Designing a minibinder against TonB

The target is the energy transducer TonB from Parvibaculum sp.

Target sequence: PRNAPAFRLASPAPMPPVEAPSAPSISAETRAAGIRAYGSLVWRRIAERKPKGIHLPGTAYVNFALTDEGAIAAIRVARSSGNPELDAMALRTIEAAAPFDPPPPGLTSQDLVFEIPFNFR

Starting binder sequence: QEILRSYIIYLYDEDGNVLESYRASDEPQEPPENLPPGPYVMEFYNEDGEEVGRYYYIIDEDGDYLRIR

Predicted starting complex, target first:
């Protein structure tokens, strides 16, 4: 949020409500819940592998994608921390957590793309 | 530098309550600070009122997050 350009009340902007014209279906709600639940499992497994007791300045933003079997399909440092050792540690942590549990059926490939700001404060 | 592109952003909690709504020139990359732990959805609409994107966030008790999509 520090980088978000939030314009507050610079001009009135009547916005449509959350209830856009096509109300979400029950299967859309189920998919959203599945996305969140699977993401939580992925994140918990990564957290279990994250080294503890390390104090380095910087944050590496890592973007990764999973296959429908839970293997890493792609991984990259989307924004470097400025410290190549921190960047490498972030990549190794996520790679060591793989393969993940298979995702539930019904998720799309975009539902299996993640980004994590890694820091070691 | 150029014609300002605008998104209308809605942030929702797990129960579907709108926590924030605002106009922004870029898609935000991070959730707002100081949100309680839990899942959140951020929806982006263009000026025509069409949803053009969404992110799912899961915020932990330390304030760290995972973004999906």
């Amino acid at each position: 949020p520090r980088n978000a350009p939030a314009f507050r009340l610079a001009s009135p902007a009547p916005m449509p409500p959350v209830e856009a014209p096509s109300a979400p279906s029950i299967s859309a709600e189920t998919r959203a819940a599945g996305i969140r639940a699977y993401g939580s499992l992925v994140w918990r497994r990564i957290a279990e592998r994250k080294p503890k007791g390390i104090h380095l300045p910087g944050t590496a933003y890592v973007n990764f994608a999973l296959t429908d079997e839970g293997a890493i399909a792609a991984i990259r440092v989307a924004r470097s921390s400025g410290n190549p050792e921190l960047d490498a540690m972030a990549l190794r942590t996520i790679e060591a957590a793989a393969p993940f549990d298979p995702p539930p059926p019904g998720l799309t490939s975009q539902d299996l793309v993640f980004e994590i700001p890694f820091n070691f404060r | 530098q150029e014609i300002l592109r605008s998104y209308i952003i809605y942030l929702y909690d797990e129960d579907g309550n709108v926590l924030e709504s605002y106009r922004a020139s870029d898609e935000p990359q991070e959730p707002p600070e100081n949100l309680p732990p839990g899942p959140y959805v951020m929806e982006f609409y263009n000026e025509d009122g069409e949803e053009v994107g969404r992110y799912y966030y899961i915020i932990d008790e330390d304030g760290d997050y995972l973004r999906i999509r």

Every structure and binding outcome here is a computed prediction; none is a laboratory measurement.

1. Is it true that glutamate in place of the binder's Tyr22 and valine in place of its Ile68 would leave binding unaffected? Prediction: no, binding rises, and both replacements are carried forward. Position 22 has no steady target contact either way, while Val68 keeps isoleucine's contacts with target Ile35, Asp111 and Phe114. The binder shifts, and its Ile58 backbone gains a hydrogen bond to target Trp43, so the smaller valine may let it settle better.

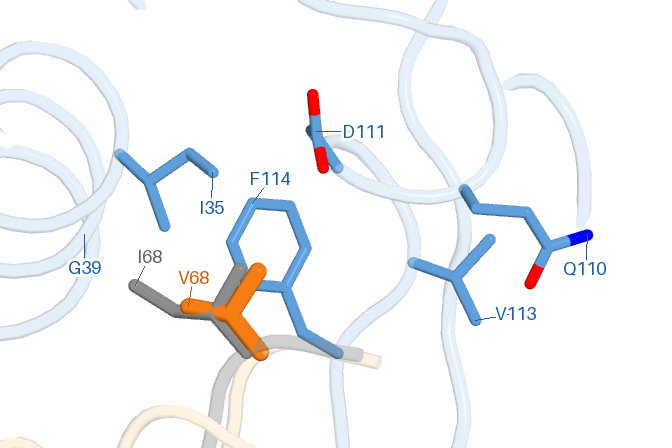
Valine (orange) in place of Ile68 (gray), with target residues including Ile35, Asp111 and Phe114 in blue. Here and below, any dashes link polar atoms that lie close in one sampled model; the text goes by what most predictions agree on, which may be fewer bonds.

2. Do phenylalanine in place of Glu20 and serine in place of Val68 hurt binding, compared with the best design so far? Prediction: yes, badly. Position 20 loses only a glancing contact with target Leu9, but Ser68 lets go of target Ile35 and Asp111, keeping Phe114. Binder Arg69 also loses its salt bridge to target Asp111 and its backbone hydrogen bond to Val113. Serine is probably too small and polar for this site.

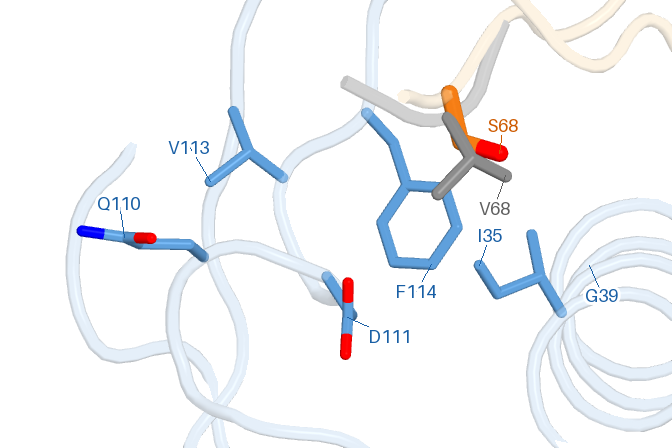
Serine in place of Val68, with target Ile35, Asp111 and Phe114.

3. Suppose we put glutamate in place of Tyr10 and glutamine in place of Glu20. Would that be an upgrade for binding? Prediction: no, more of a wash, and neither is kept. Tyr10's hydrogen bond to the target's Pro14 backbone and its contact with Pro16 disappear, as does Glu20's brush with target Leu9. New contacts may compensate: binder Tyr7 meets target Met15, and binder Phe44 and Tyr55 meet Pro16.

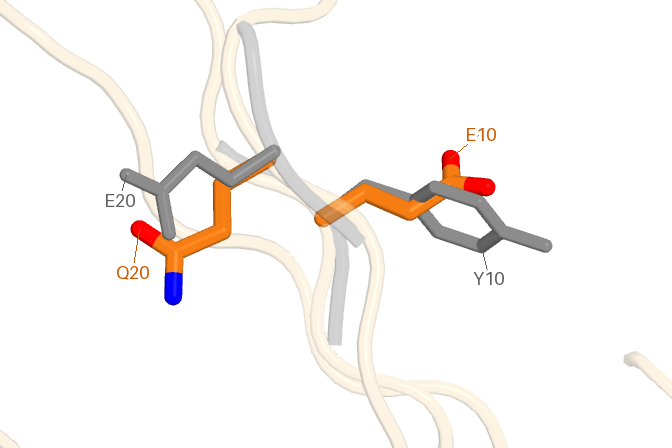
Glutamate in place of Tyr10 and glutamine in place of Glu20, with the old binder overlaid on the new pose.

4. Would you expect phenylalanine in place of Tyr10, tyrosine in place of Ile58 and threonine in place of Arg69 to destabilise the complex? Prediction: yes, severely, with no reliable bound arrangement. Beforehand, Tyr10 hydrogen-bonds to target Pro14, Arg69 pairs with target Asp111, and Ile58 lies against Arg36, Gly39, Ser40 and Trp43 of a target helix. Tyrosine may be too bulky there, though any of the replacements could be responsible.

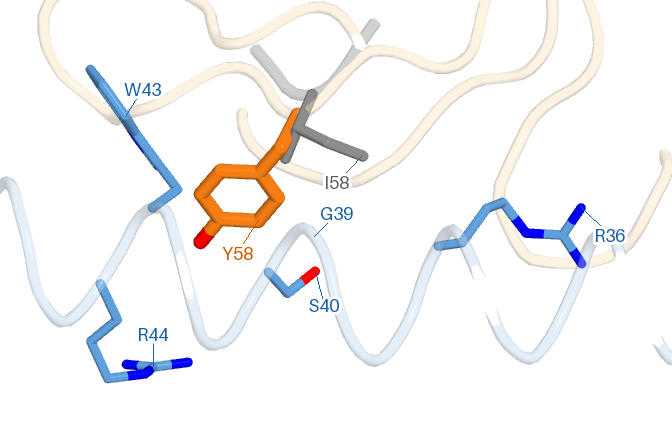
Tyrosine in place of Ile58, with target Arg36, Gly39, Ser40 and Trp43.

5. Would phenylalanine in place of Met42 and glutamate in place of Tyr65 leave binding unaffected? Prediction: no, binding drops steeply, and the binder cannot be placed with confidence. Met42 has no lasting target contact, whereas Tyr65, on the binder's fifth strand, rests on target Pro117. Aromatic rings stack well on proline, so glutamate is plausibly a poor substitute.

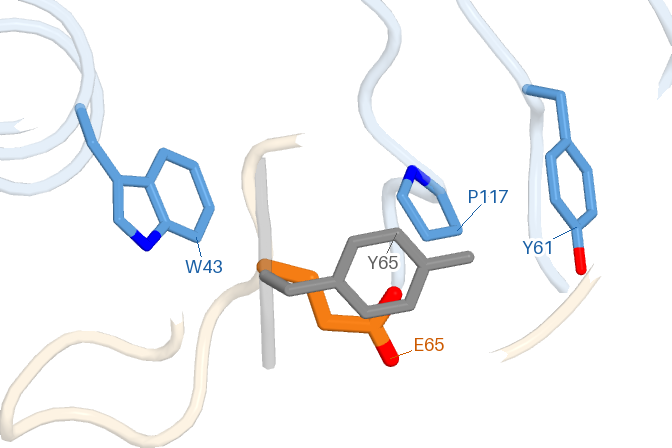
Glutamate in place of Tyr65, overlaid on the earlier pose, with target Trp43, Tyr61 and Pro117.

6. Do threonine in place of Val41 and leucine in place of Glu47 hurt binding? Prediction: no, they help, and both join the best design so far. Thr41, on the third strand, grazes target Arg36, where valine has no steady contact; loop position 47 stays unengaged. As the binder shifts, its Tyr56 gains contacts with target Ala32 and Arg36, and its Asp64 a salt bridge to target Lys50. The benefit may therefore be indirect.

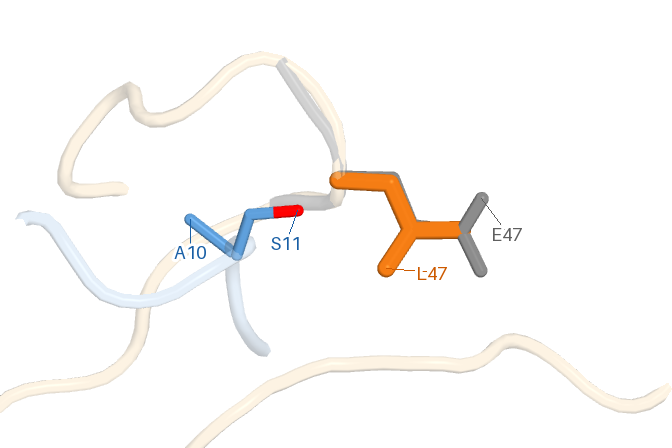
Leucine in place of Glu47, with the old binder overlaid on the new pose near target Ala10 and Ser11.

7. Suppose we put phenylalanine in place of Leu47 and valine in place of Leu66. Is that an upgrade? Prediction: no, a large downgrade. Position 47 remains unengaged, and fifth-strand Val66 still touches target Trp43, Phe114 and Ile116. However, the binder's Ile58 backbone loses its hydrogen bond to Trp43. Shorter and branched nearer the backbone, valine may fill this hydrophobic site less well.

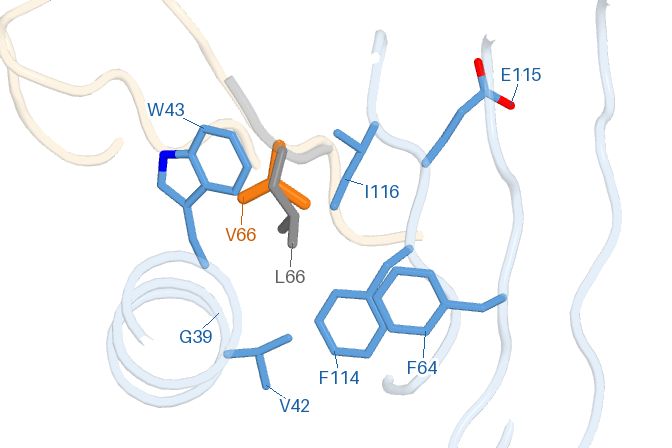
Valine in place of Leu66, with target Trp43, Phe114 and Ile116.

8. Would you expect arginine in place of Tyr56 and tryptophan in place of Arg69 to destabilise the complex? Prediction: yes, greatly, and no dependable pose emerges. Beforehand, Tyr56 covers target Ala32, Ile35 and Arg36, while Arg69 pairs backbones with target Val113. Trading an aromatic ring for a positive charge beside Arg36 could be costly, but tryptophan's share is unknown.

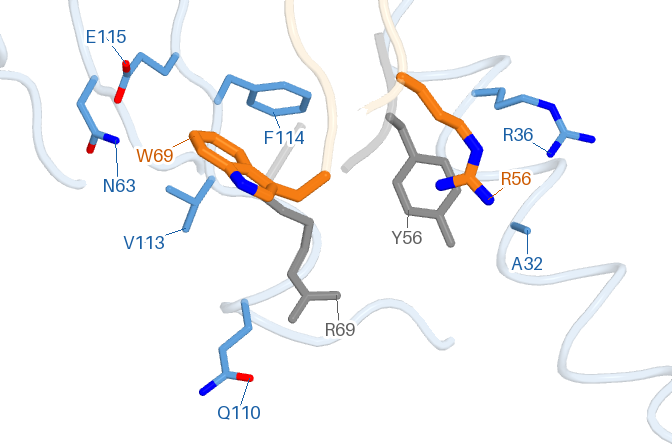
Arginine in place of Tyr56 and tryptophan in place of Arg69, with target Ala32, Arg36, Val113 and Glu115.

9. Is it true that tyrosine in place of Glu27, methionine in place of Asn46 and tyrosine in place of Leu66 would leave binding unaffected? Prediction: no, binding falls sharply, and the binder's placement becomes uncertain. Loop residues Glu27 and Asn46 have no steady target partners. Suspicion therefore falls on Tyr66, whose ring and hydroxyl may not fit among target Trp43, Phe114 and Ile116 as leucine does.

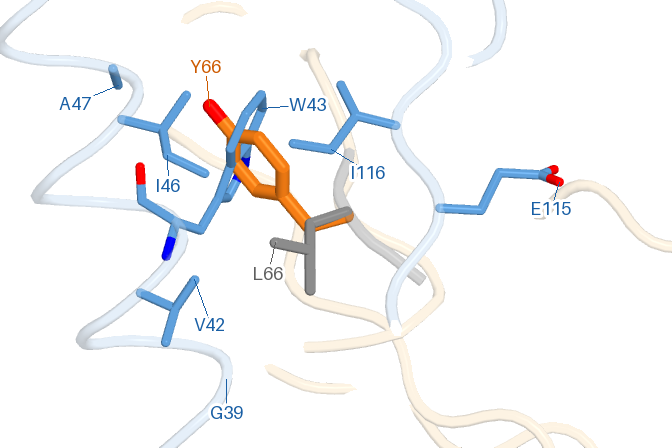
Tyrosine in place of Leu66, overlaid on the earlier pose, with target Val42, Trp43 and Ile116.

10. Do isoleucine in place of Ala24 and alanine in place of Asp64 hurt binding? Prediction: yes, they do. Position 24 does not engage the target either way. Asp64 makes a salt bridge to target Lys50 and a hydrogen bond to Asn119, and alanine can make neither. Its new contact with target Trp43 apparently does not repay the loss.

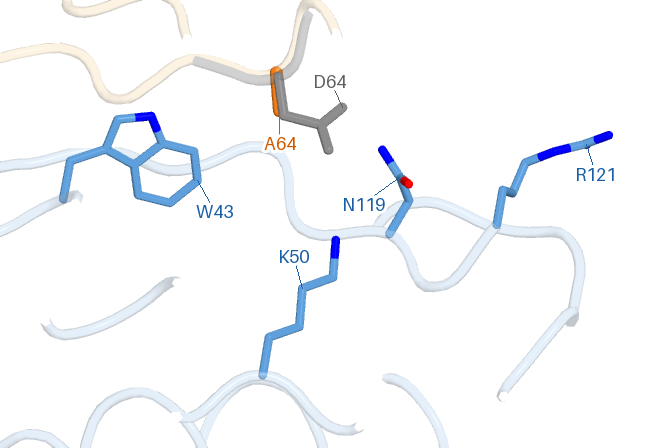
Alanine in place of Asp64, with target Trp43, Lys50, Asn119 and Arg121.

11. Suppose we put leucine in place of Tyr7 and valine in place of Arg69. Would that be an upgrade? Prediction: no, about even, so neither is kept. Position 7 has no steady target contact before or after. Val69 retains the backbone hydrogen bond to target Val113 and now also leans on that residue, while binder Val68 loses touch with target Asp111.

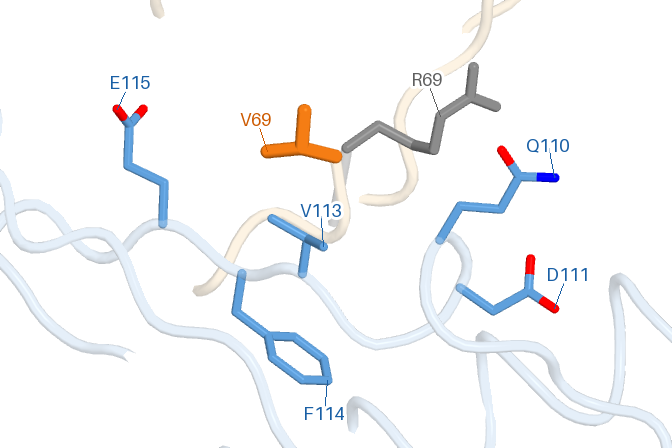
Valine in place of Arg69, with target Asp111, Val113 and Phe114.

12. Would you expect glutamate in place of Asp48 and histidine in place of Tyr56 to destabilise the complex? Prediction: yes, strongly. Loop position 48 stays unengaged, and His56 retains tyrosine's contacts with target Ala32, Ile35 and Arg36. Binder Val68 loses target Asp111, but that also happens in the neutral round 11, so the contacts do not explain the drop. Perhaps the smaller, more polar ring covers the helix less well.

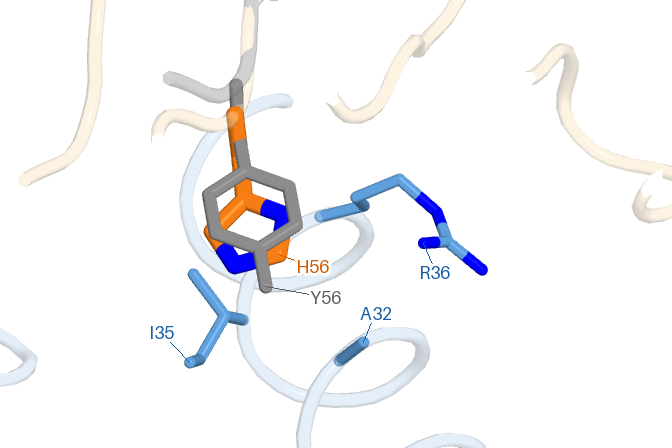
Histidine in place of Tyr56, with target Ala32, Ile35 and Arg36.

13. Would phenylalanine in place of Ile9 and glutamate in place of Tyr65 leave binding unaffected? Prediction: no, binding drops heavily, with no trustworthy pose. Ile9 has no lasting target contact, while the ring resting on target Pro117 is again removed. The parallel with round 5 points to Glu65, although both rounds also put phenylalanine into a binder strand, which could disturb the fold.

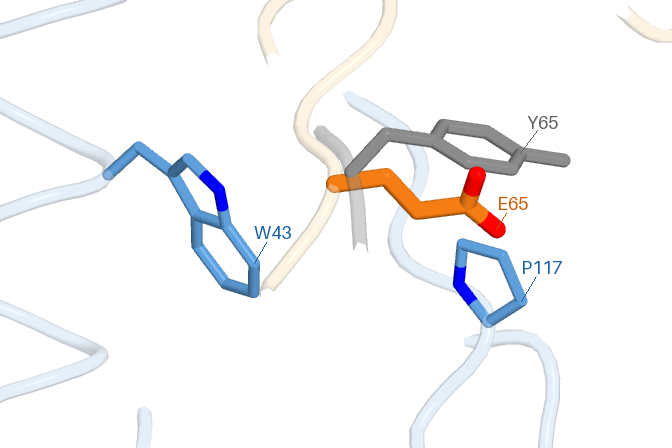
Glutamate in place of Tyr65, overlaid on the earlier pose, with target Trp43 and Pro117.

14. Do lysine in place of Glu27, lysine in place of Gly49 and phenylalanine in place of Arg69 hurt binding? Prediction: no, they help, and all are carried forward. Loop positions 27 and 49 remain unengaged. Phe69 keeps the backbone hydrogen bond to target Val113 and adds packing across Val113, Phe114 and Glu115, while binder Asp64 gains contact with target Trp43. Covering more of the target strand than valine does in round 11 may explain the gain, though the lysines could contribute.

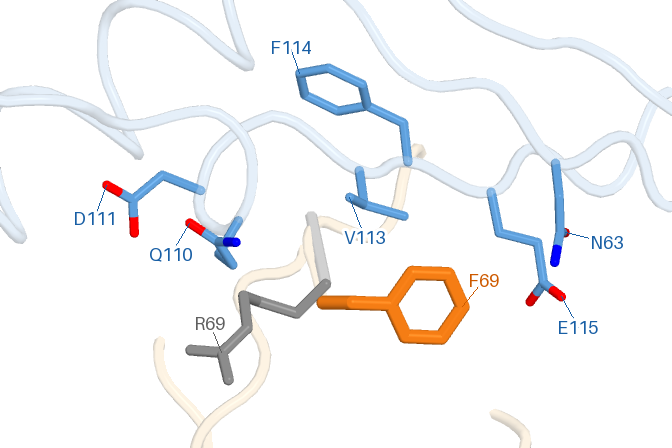
Phenylalanine in place of Arg69, with target Val113, Phe114 and Glu115.

15. Suppose we put isoleucine in place of Leu66 and leucine in place of Arg67. Is that an upgrade? Prediction: no, a major downgrade. Ile66 keeps leucine's partners and adds target Phe64. Leu67 still touches target Glu115 and pairs with its backbone, but the salt bridge is gone. The missing charge, isoleucine's different branching, or both may be to blame.

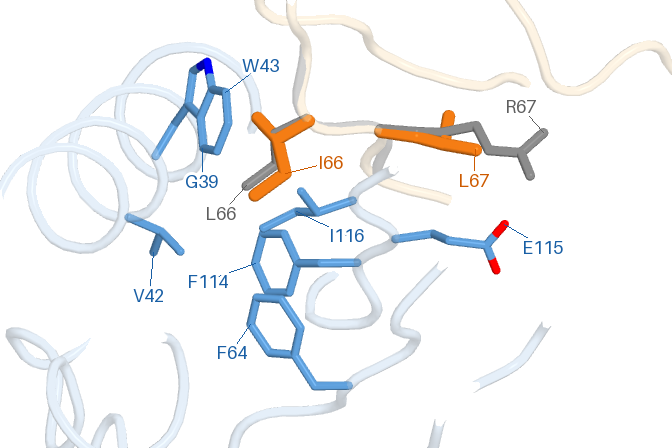
Isoleucine in place of Leu66 and leucine in place of Arg67, with the old binder overlaid on the new pose near target Trp43, Phe64 and Glu115.

16. Would you expect alanine in place of Pro39 and methionine in place of Leu66 to destabilise the complex? Prediction: no, stability stays about the same, and neither is kept. Ala39 touches target Arg36 as proline does. Met66 adds target Gly39, Val42 and Phe64 to leucine's partners. Its flexible chain seems to fit, yet the extra contacts bring no net gain.

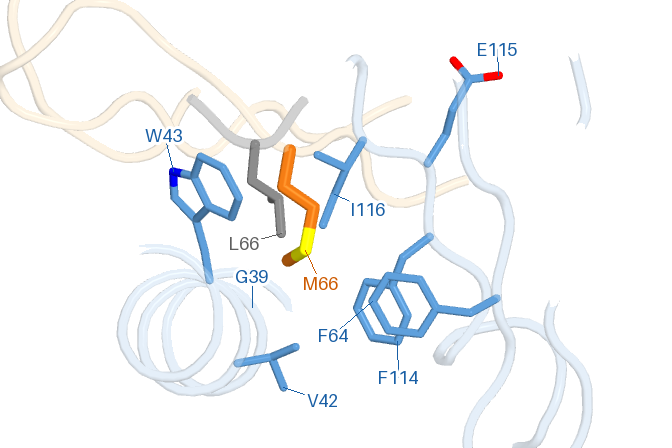
Methionine in place of Leu66, with target Gly39, Val42, Trp43 and Phe64.

17. Is it true that threonine in place of Asp64 and isoleucine in place of Leu66 would leave binding unaffected? Prediction: no, binding plunges, and the bound arrangement is unclear. In the best design so far, Asp64 touches target Trp43, hydrogen-bonds to Asn119 and forms a salt bridge with Arg121, which uncharged threonine cannot do. Isoleucine may again sit poorly against target Trp43, Phe114 and Ile116.

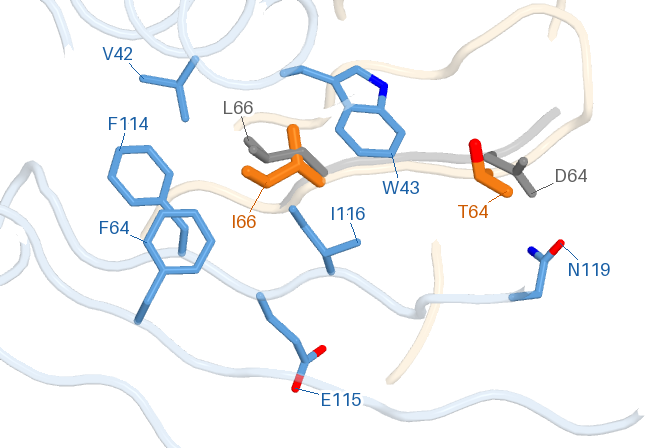
Threonine in place of Asp64 and isoleucine in place of Leu66, overlaid on the earlier pose, with target Trp43, Ile116 and Asn119.

18. Do tyrosine in place of Asp60 and isoleucine in place of Asp62 hurt binding? Prediction: yes, severely. Loop position 62 stays unengaged, while Tyr60 presses on target Trp43, which aspartate only brushes. Despite new contacts elsewhere, binder Ile58 loses its packing against target Arg36 and Trp43 and its backbone hydrogen bond to Trp43. The new ring may displace a more valuable interaction.

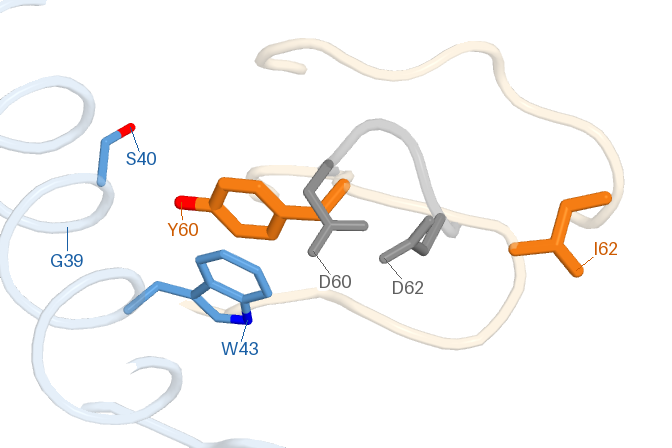
Tyrosine in place of Asp60 and isoleucine in place of Asp62, with the old binder overlaid on the new pose near target Gly39, Ser40 and Trp43.

19. Suppose we put alanine in place of Pro37, valine in place of Arg54 and methionine in place of Leu66. Would that be an upgrade? Prediction: no, a downgrade. Position 37 remains unengaged, position 54 loses a faint contact with target Ala32, and binder Asp64 slips off target Trp43. Met66 makes the same contacts as in the neutral round 16, suggesting that the other replacements carry the cost.

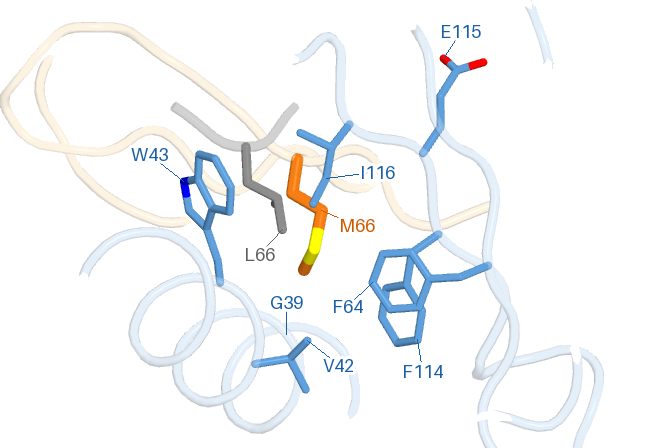
Methionine in place of Leu66, with target Val42, Trp43, Phe114 and Ile116.

The best design overall comes from round 14 and is predicted to bind far better than the start. It carries Glu22 and Val68 from round 1, Thr41 and Leu47 from round 6, and Lys27, Lys49 and Phe69.

Final binder sequence: QEILRSYIIYLYDEDGNVLESERASDKPQEPPENLPPGPYTMEFYNLDKEEVGRYYYIIDEDGDYLRVF

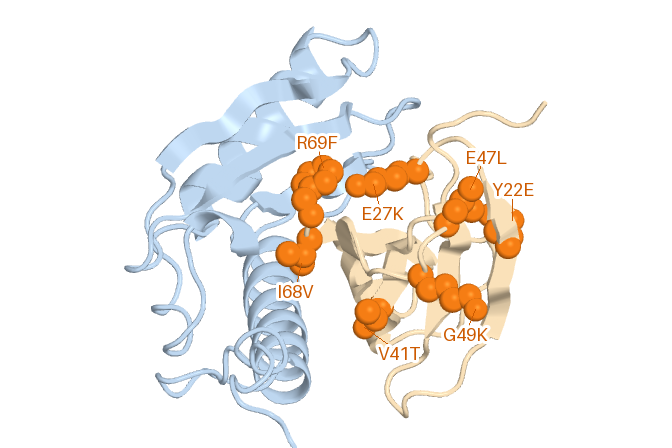
The final complex, with the target pale blue, the binder pale orange and side chains that differ from the start as orange spheres.

What does this target want from a binder? Since replacements always come in groups here, each preference is an inference. The predictions favor backbone pairing of binder positions 67 and 69 with target Glu115 and Val113. Along that stretch of the binder they favor aspartate at 64 for polar contacts, tyrosine at 65 against target Pro117, leucine at 66 (methionine seems tolerable), arginine at 67 for the salt bridge, a compact hydrophobic valine at 68 and phenylalanine at 69. Against the target helix they favor binder Tyr56 and Ile58, with Thr41 hydrogen-bonding to target Arg36 in the final model.

They disfavor valine, isoleucine or tyrosine at binder position 66, serine at 68, glutamate at 65, histidine or arginine at 56, loss of charge at 64 or 67, and bulky rings at 58 or 60 beside target Trp43.